Student: Which surface of the target does this binder cover? The target is a MoaD family protein from Syntrophomonadaceae, possibly just one domain of it, and the binder is an 88-residue minibinder.

Target: MKVLFFATLRKVTGCTETEVHGPADLEGVLRELGARYGSAFKEKVFPDGQLSRDVMVMINGHAVEHLGGSKAVVNEDDTIAIFPRLAGG

Starting binder: DNNSISLSKIKRLLEKYQKKEGLKPLKKETKILALAYIADLADDYGLSESMVEKIIKEIFRVYKNNGYKISFQDIIRIVRKFKKKASQ

Predicted starting complex, target first:
């Protein structure tokens, strides 16, 4: 699956997009990304193992809040977008 | 960064165009994605208000032509087209 980073998250990860393969839910994707990008990513996105309320995550254009949050099902064809709620400012 | 059009301005331009043309609003999540992508592109390339308006018009053109449906992938394709132009 493809993962897109926006705004300040692009600086945290050093990229605008990456790929993650294998996880079946968002939590698995976020753990993989945390392992890749370290504490700066975890603090902004996944503090204390919980999805931050200061970020938004969408799977195929649908906010994960409507899909079970961190337990949202993901597929290999999915596009996941991650950005801070302060994306414009 | 100093001359970048703000997210607030981009949102106003999008909403103004939608209303002026009598178009159905984008779904909430689609609008958020479009605004974030346009803002990042404007930040990266210093886009003029005129260029931002062109991107907005293209998004709504595709939206209307598809019977008021536009996919996540359509937004990505549109913005990448304008990224290519801006990088030349």
């Amino acid at each position: 699956m493809k993962v897109l980073f926006f705004a300040t998250l692009r600086k945290v990860t050093g990229c605008t997009e990456t790929e993650v393969h294998g996880p079946a839910d968002l939590e698995g994707v976020l753990r993989e990304l945390g392992a890749r990008y370290g504490s700066a990513f975890k603090e902004k996105v996944f503090p204390d193992g919980q999805l931050s309320r200061d970020v938004m995550v969408m799977i195929n254009g649908h906010a994960v809040e409507h899909l079970g949050g961190s337990k949202a099902v993901v597929n290999e064809d999915d596009t996941i977008a991650i950005f801070p709620r302060l994306a414009g400012g | 960064d100093n001359n970048s059009i703000s997210l607030s301005k981009i949102k106003r331009l999008l909403e103004k165009y939608q209303k002026k043309e009598g178009l159905k609003p984008l779904k909430k999540e689609t609008k958020i994605l479009a605004l974030a992508y346009i803002a990042d592109l404007a930040d990266d390339y210093g886009l003029s208000e005129s260029m931002v308006e062109k991107i907005i018009k293209e998004i709504f053109r595709v939206y209307k032509n598809n019977g008021y449906k536009i996919s996540f992938q359509d937004i990505i394709r549109i913005v990448r087209k304008f990224k290519k132009k801006a990088s030349q």

Tutor: It covers a largely hydrophobic patch of strands and loops, including the target's L4, F6, M56, M58, A81 and F83, along with the charged R10 and E17. Binder helices 2 and 4 lie against it. Every structure and binding outcome we discuss is a computational prediction, not a measurement.

Student: In binder helix 1, L7 only grazes the target's A87. Is L7Y a good idea or a bad idea for binding?

Tutor: Neither, really. Predicted binding holds steady. The tyrosine rests against L86 and G89 in the target's tail, which may be too flexible to reward the contact. The baseline, our best design so far, remains the starting one.

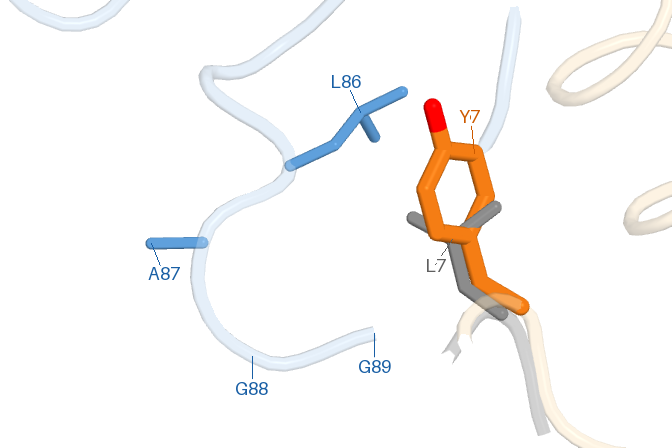
L7Y, with the old side chain in gray, the new one in orange and target residues L86, A87, G88 and G89 in blue. Here and below, any dashes link polar atoms that lie close in one sampled model; a bond that most other predictions lack is treated as absent in the text.

Student: D43, in binder helix 2, has no stable partner on the target. How's binding affected by D43E?

Tutor: It isn't, really, in the predictions. The longer acid forms a salt bridge with the target's R10, while binder E29 loses touch with target A63. The binder's D40 and D44 already pair with R10, so a third acid probably adds little. D43 stays.

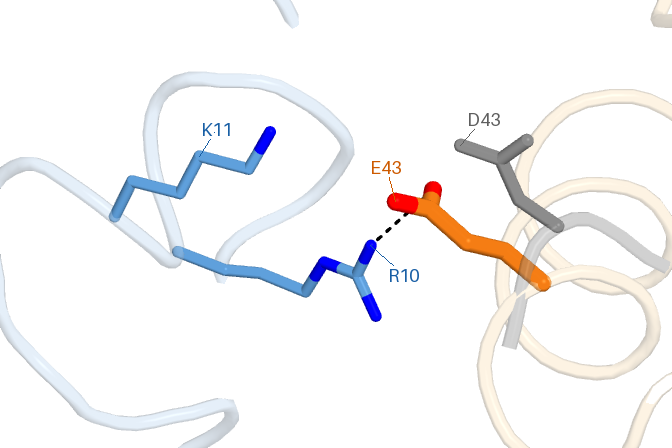
D43E beside target residues R10 and K11.

Student: In the same helix, E29 lies against the target's M58, G61 and A63, and Y37 against its F6. Does E29I with Y37D favour or disfavour binding?

Tutor: The pair disfavours predicted binding and is dropped. No reliable bound arrangement emerges, so there are no new contacts to read. Replacing a ring with a charge beside F6 could be costly, but this candidate can't separate the two substitutions.

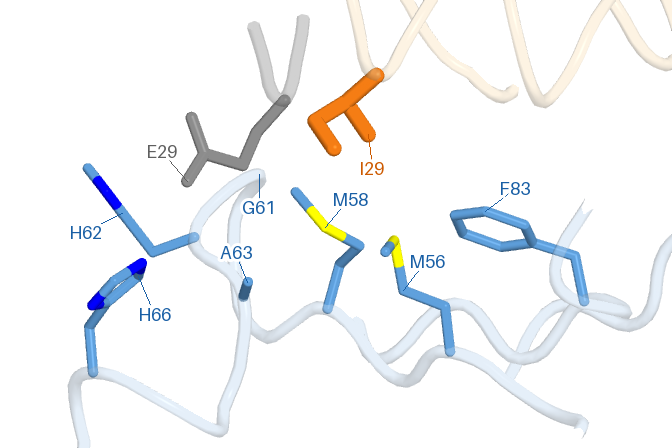
E29I with nearby target residues including M58, G61 and A63.

Student: Suppose only E29 changes, at that M58, G61 and A63 site. Where does E29N land relative to the baseline?

Tutor: On par in the modelling, so it isn't adopted. Asparagine keeps the contact with target M58 and hydrogen-bonds to the backbone of G61. A shorter polar side chain seems an adequate stand-in here.

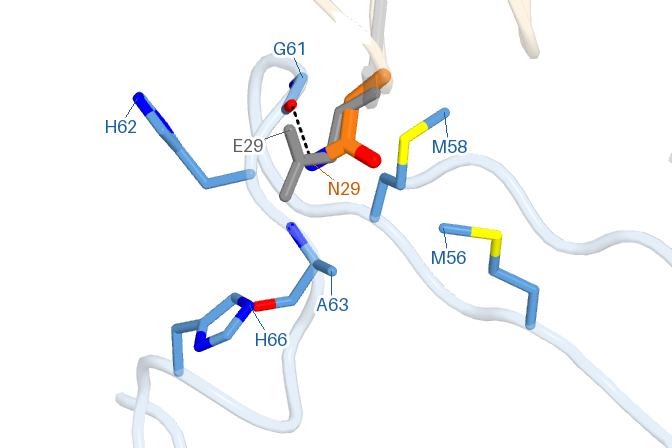
E29N amid target residues including M58, G61, H62 and A63.

Student: R80, in binder helix 4, forms a salt bridge with the target's E17. Would R80Q be a step backward?

Tutor: No, the prediction is more like standing still. Glutamine finds no lasting partner, and binder E29 slips off target A63. The bridge appears to be worth little, as is common for charge pairs exposed to water. The baseline is unchanged.

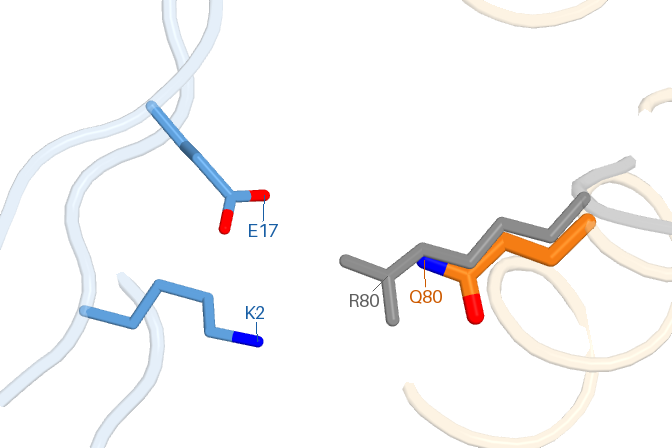
R80Q opposite target residues K2 and E17.

Student: Binder K27 sits in a loop without a steady target contact, and L33, in helix 2, touches the target's F6. K27F with L33I: good idea or bad?

Tutor: Bad idea; predicted binding drops, and neither is kept. The complex has no dependable pose. Branched isoleucine might fit the helix poorly, or phenylalanine might disturb the loop, but no contacts are available to settle it.

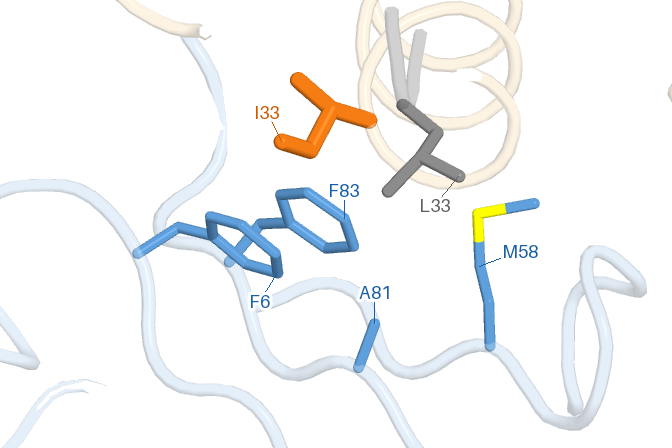
L33I with target residues F6, M58, A81 and F83.

Student: How's binding affected by L33F alone, which puts a ring where leucine meets the target's F6?

Tutor: Hardly at all, as computed. The ring retains F6 and also reaches the target's A81. There seems to be room for it, but no clear benefit, so L33 stays.

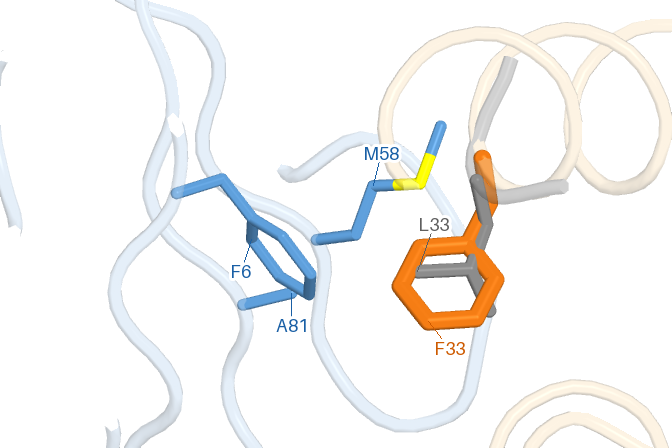
L33F beside target residues F6, M58 and A81.

Student: Take K27E with E29D. The lysine has no regular partner, while the glutamate touches target M58, G61 and A63. Does this candidate favour or disfavour binding?

Tutor: It is predicted to do neither, and the baseline stands. E27 remains unengaged. D29 keeps target M58 and hydrogen-bonds to the backbone of A63, again suggesting that a short polar residue suits this target loop.

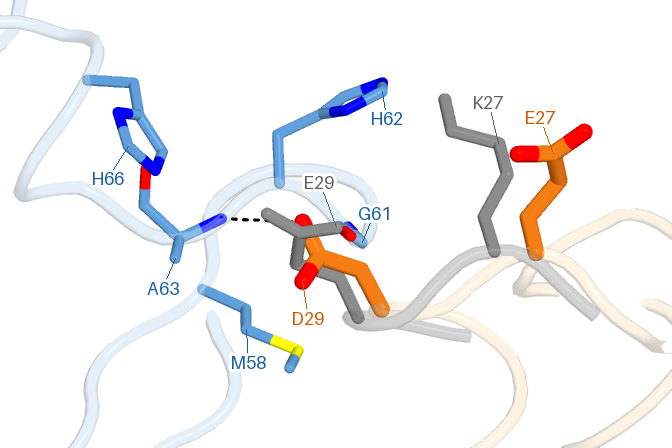
E29D and K27E with target residues including M58, G61 and A63.

Student: Binder I32, in helix 2, contacts the target's M56 and F83, and I76, in helix 4, contacts its L4. Where does I32T with I76M land?

Tutor: Level with the baseline in the predictions, so neither carries forward. Threonine only brushes M56 and F83, while methionine maintains the L4 contact. Both positions may be forgiving, although a loss at one could mask a gain at the other.

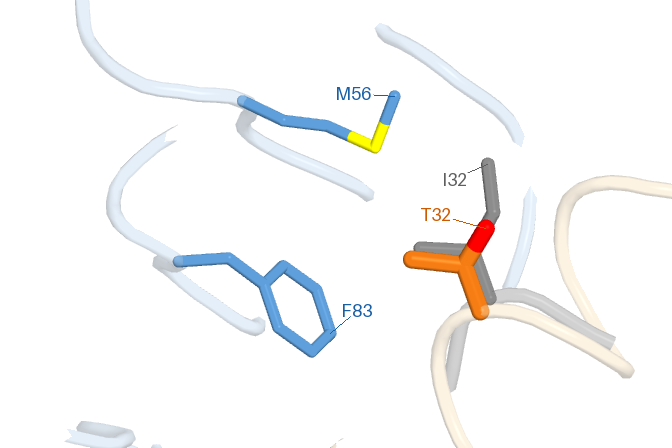
I32T facing target residues M56 and F83.

Student: A36, in binder helix 2, rests its methyl group on the target's F6. Would A36H be a step backward?

Tutor: No, expected binding stands still, as does the baseline. Histidine contacts the target's F83 in place of F6, and binder E29 loses target A63. Trading one aromatic neighbour for another plausibly comes out even.

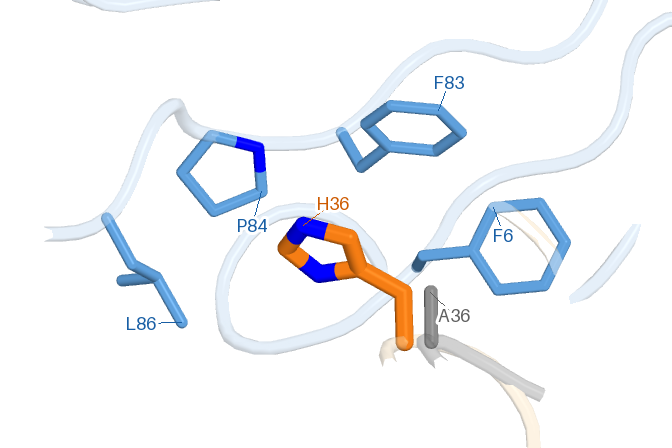
A36H among target residues F6, F83, P84 and L86.

Student: A turn along that helix, D40 touches the target's F6 and R10, forms a salt bridge with R10 and hydrogen-bonds to the backbone of A7. Is D40N a good idea or a bad one?

Tutor: A bad one; modelled binding falls, and the binder can't be placed with confidence. Asparagine has nearly the same shape but no charge, so the carboxylate probably matters for holding R10 and the A7 backbone at once. D40 stays.

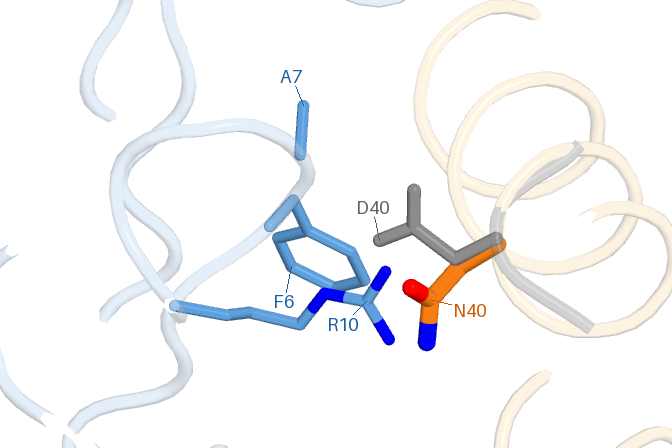
D40N, laid onto the earlier design's pose, with target residues F6, A7 and R10.

Student: How's binding affected by A36F, at the alanine that touches the target's F6?

Tutor: Positively, and the predicted gain is large. Phenylalanine keeps F6 and adds the target's A7, F83, P84 and L86. The gain comes even though binder E29 loses target A63 and binder I32 loses target F83. The ring likely fills a hydrophobic hollow that alanine leaves mostly empty and that the smaller, more polar histidine fits less well. This candidate becomes the baseline.

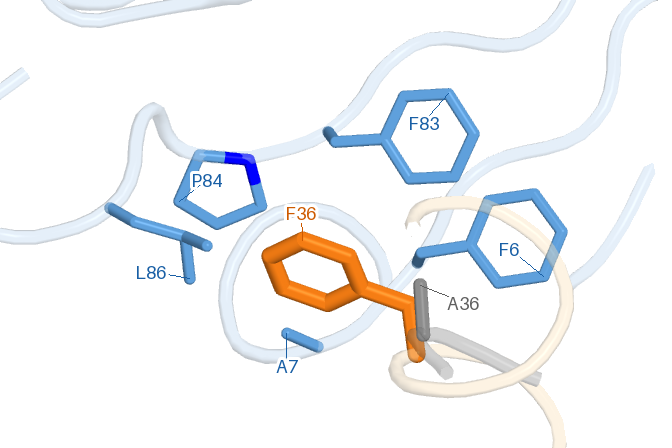
A36F among target residues F6, A7, F83, P84 and L86.

Student: On that baseline, binder Y37 touches target F6, and F72, in helix 4, lies against target N60, G61, T79 and A81. Does Y37V with F72Y favour or disfavour binding?

Tutor: It disfavours binding, by the predictions, and is set aside. Valine still reaches F6. Tyrosine keeps T79 and picks up the target's L4, but loses N60, G61 and A81. Its hydroxyl may displace the ring, or valine may cover F6 less well; either could be responsible.

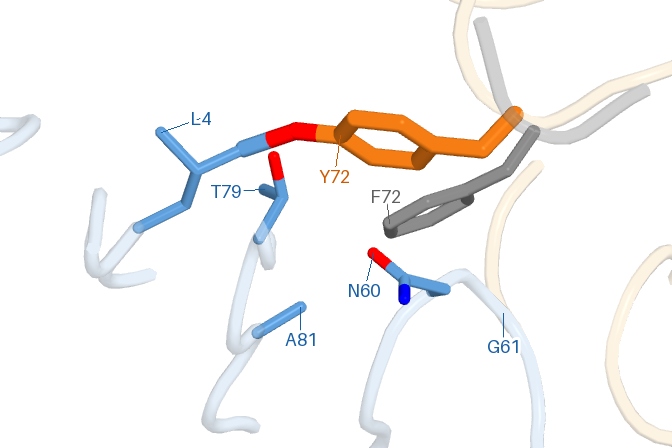
F72Y with target residues L4, N60, G61, T79 and A81.

Student: Binder E29 now rests only on the target's M58. Where does E29V land relative to the baseline?

Tutor: Below it, as modelled, so E29 stays. Valine touches both M58 and G61, so the contacts alone don't explain the decline. Perhaps a nonpolar side chain that branches near the backbone suits neither the helix nor the target loop's polar backbone.

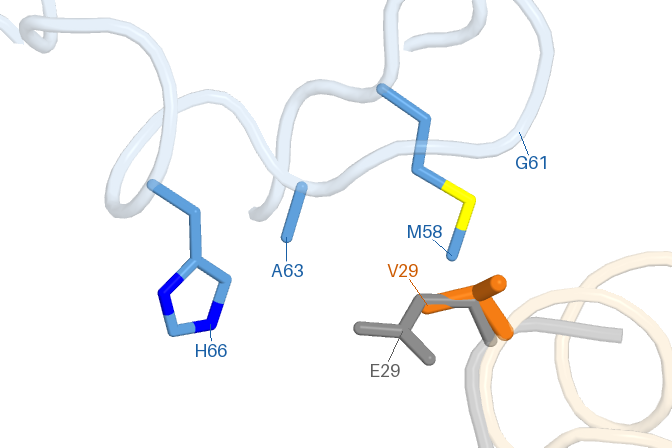
E29V beside target residues M58, G61, A63 and H66.

Student: The binder's loop residue K27 now just skims target G61 and H62. Would K27S be a step backward?

Tutor: No, predicted binding stays about where it is. Serine makes no persistent contact, which suggests that the lysine's glancing one contributes little. The baseline keeps K27.

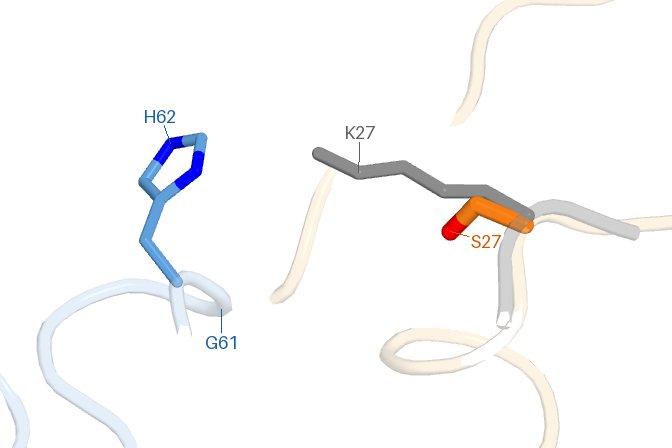
K27S near target residues G61 and H62.

Student: What about E29I by itself, replacing the glutamate that lies on target M58? Good idea or bad?

Tutor: Bad idea; computed binding drops, and it isn't kept. Isoleucine contacts M58 and G61, and binder I32 regains target F83. As with valine, added contact brings no benefit. Since asparagine and aspartate are tolerated in the starting design, lost polarity or the branching is a plausible cause.

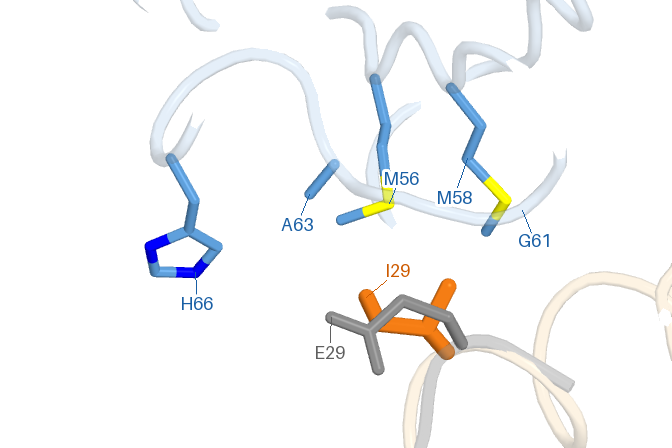
E29I with target residues M56, M58, G61, A63 and H66.

Student: K19, in binder helix 1, has no settled target contact, and Q73, in helix 4, hydrogen-bonds to the target's T79. How's binding affected by K19R with Q73F?

Tutor: Positively, by a wide predicted margin, and both join the baseline. R19 still has no steady partner, while F73 gives up the hydrogen bond and lies against the target's N60 and T79. Covering that surface with a ring next to binder F72 seems the likelier explanation, but no candidate isolates either substitution.

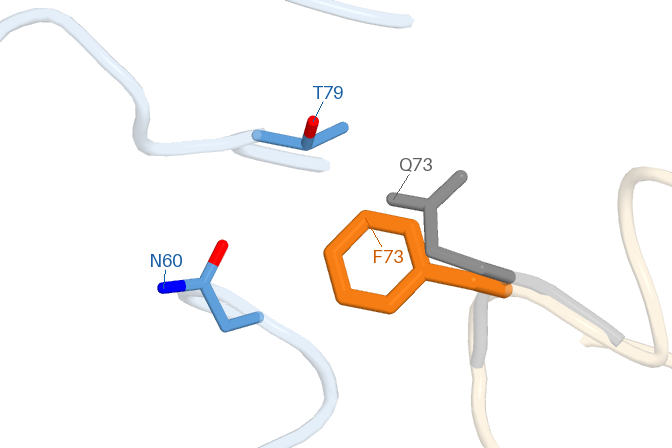
Q73F beside target residues N60 and T79.

Student: Which design comes out best overall?

Tutor: The one carrying K19R, A36F and Q73F. It is predicted to bind far better than the start, and its interface is confidently modelled.

Final binder: DNNSISLSKIKRLLEKYQRKEGLKPLKKETKILALFYIADLADDYGLSESMVEKIIKEIFRVYKNNGYKISFFDIIRIVRKFKKKASQ

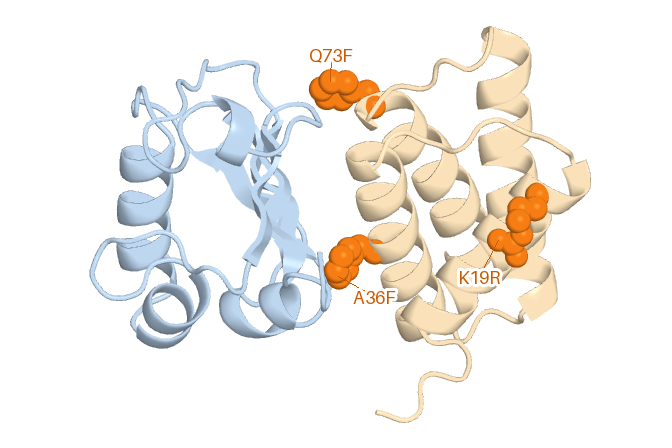
The whole final complex, with the target in pale blue, the binder in pale orange and the side chains changed by K19R, A36F and Q73F as orange spheres.

Student: So what does this target want from a binder?

Tutor: The predictions favour aromatic packing from two helices, next to a charged anchor. On binder helix 2, that means phenylalanine at 36, reaching the target's F6, A7, F83, P84 and L86, with L33 and Y37 also covering F6. They favour aspartate at 40, engaging target R10 and the A7 backbone, with D44 sharing the arginine. On helix 4, the best design sets phenylalanines at 72 and 73 against the target's N60 and T79, though the gain with F73 comes together with K19R. Binder position 29 does best with a polar side chain beside target M58.

They argue against neutralising D40 or putting valine or isoleucine at 29. Y37V with F72Y, and K27F with L33I, are also disfavoured as pairs. A third acid for target R10 or a tyrosine against the target's tail brings no clear predicted gain.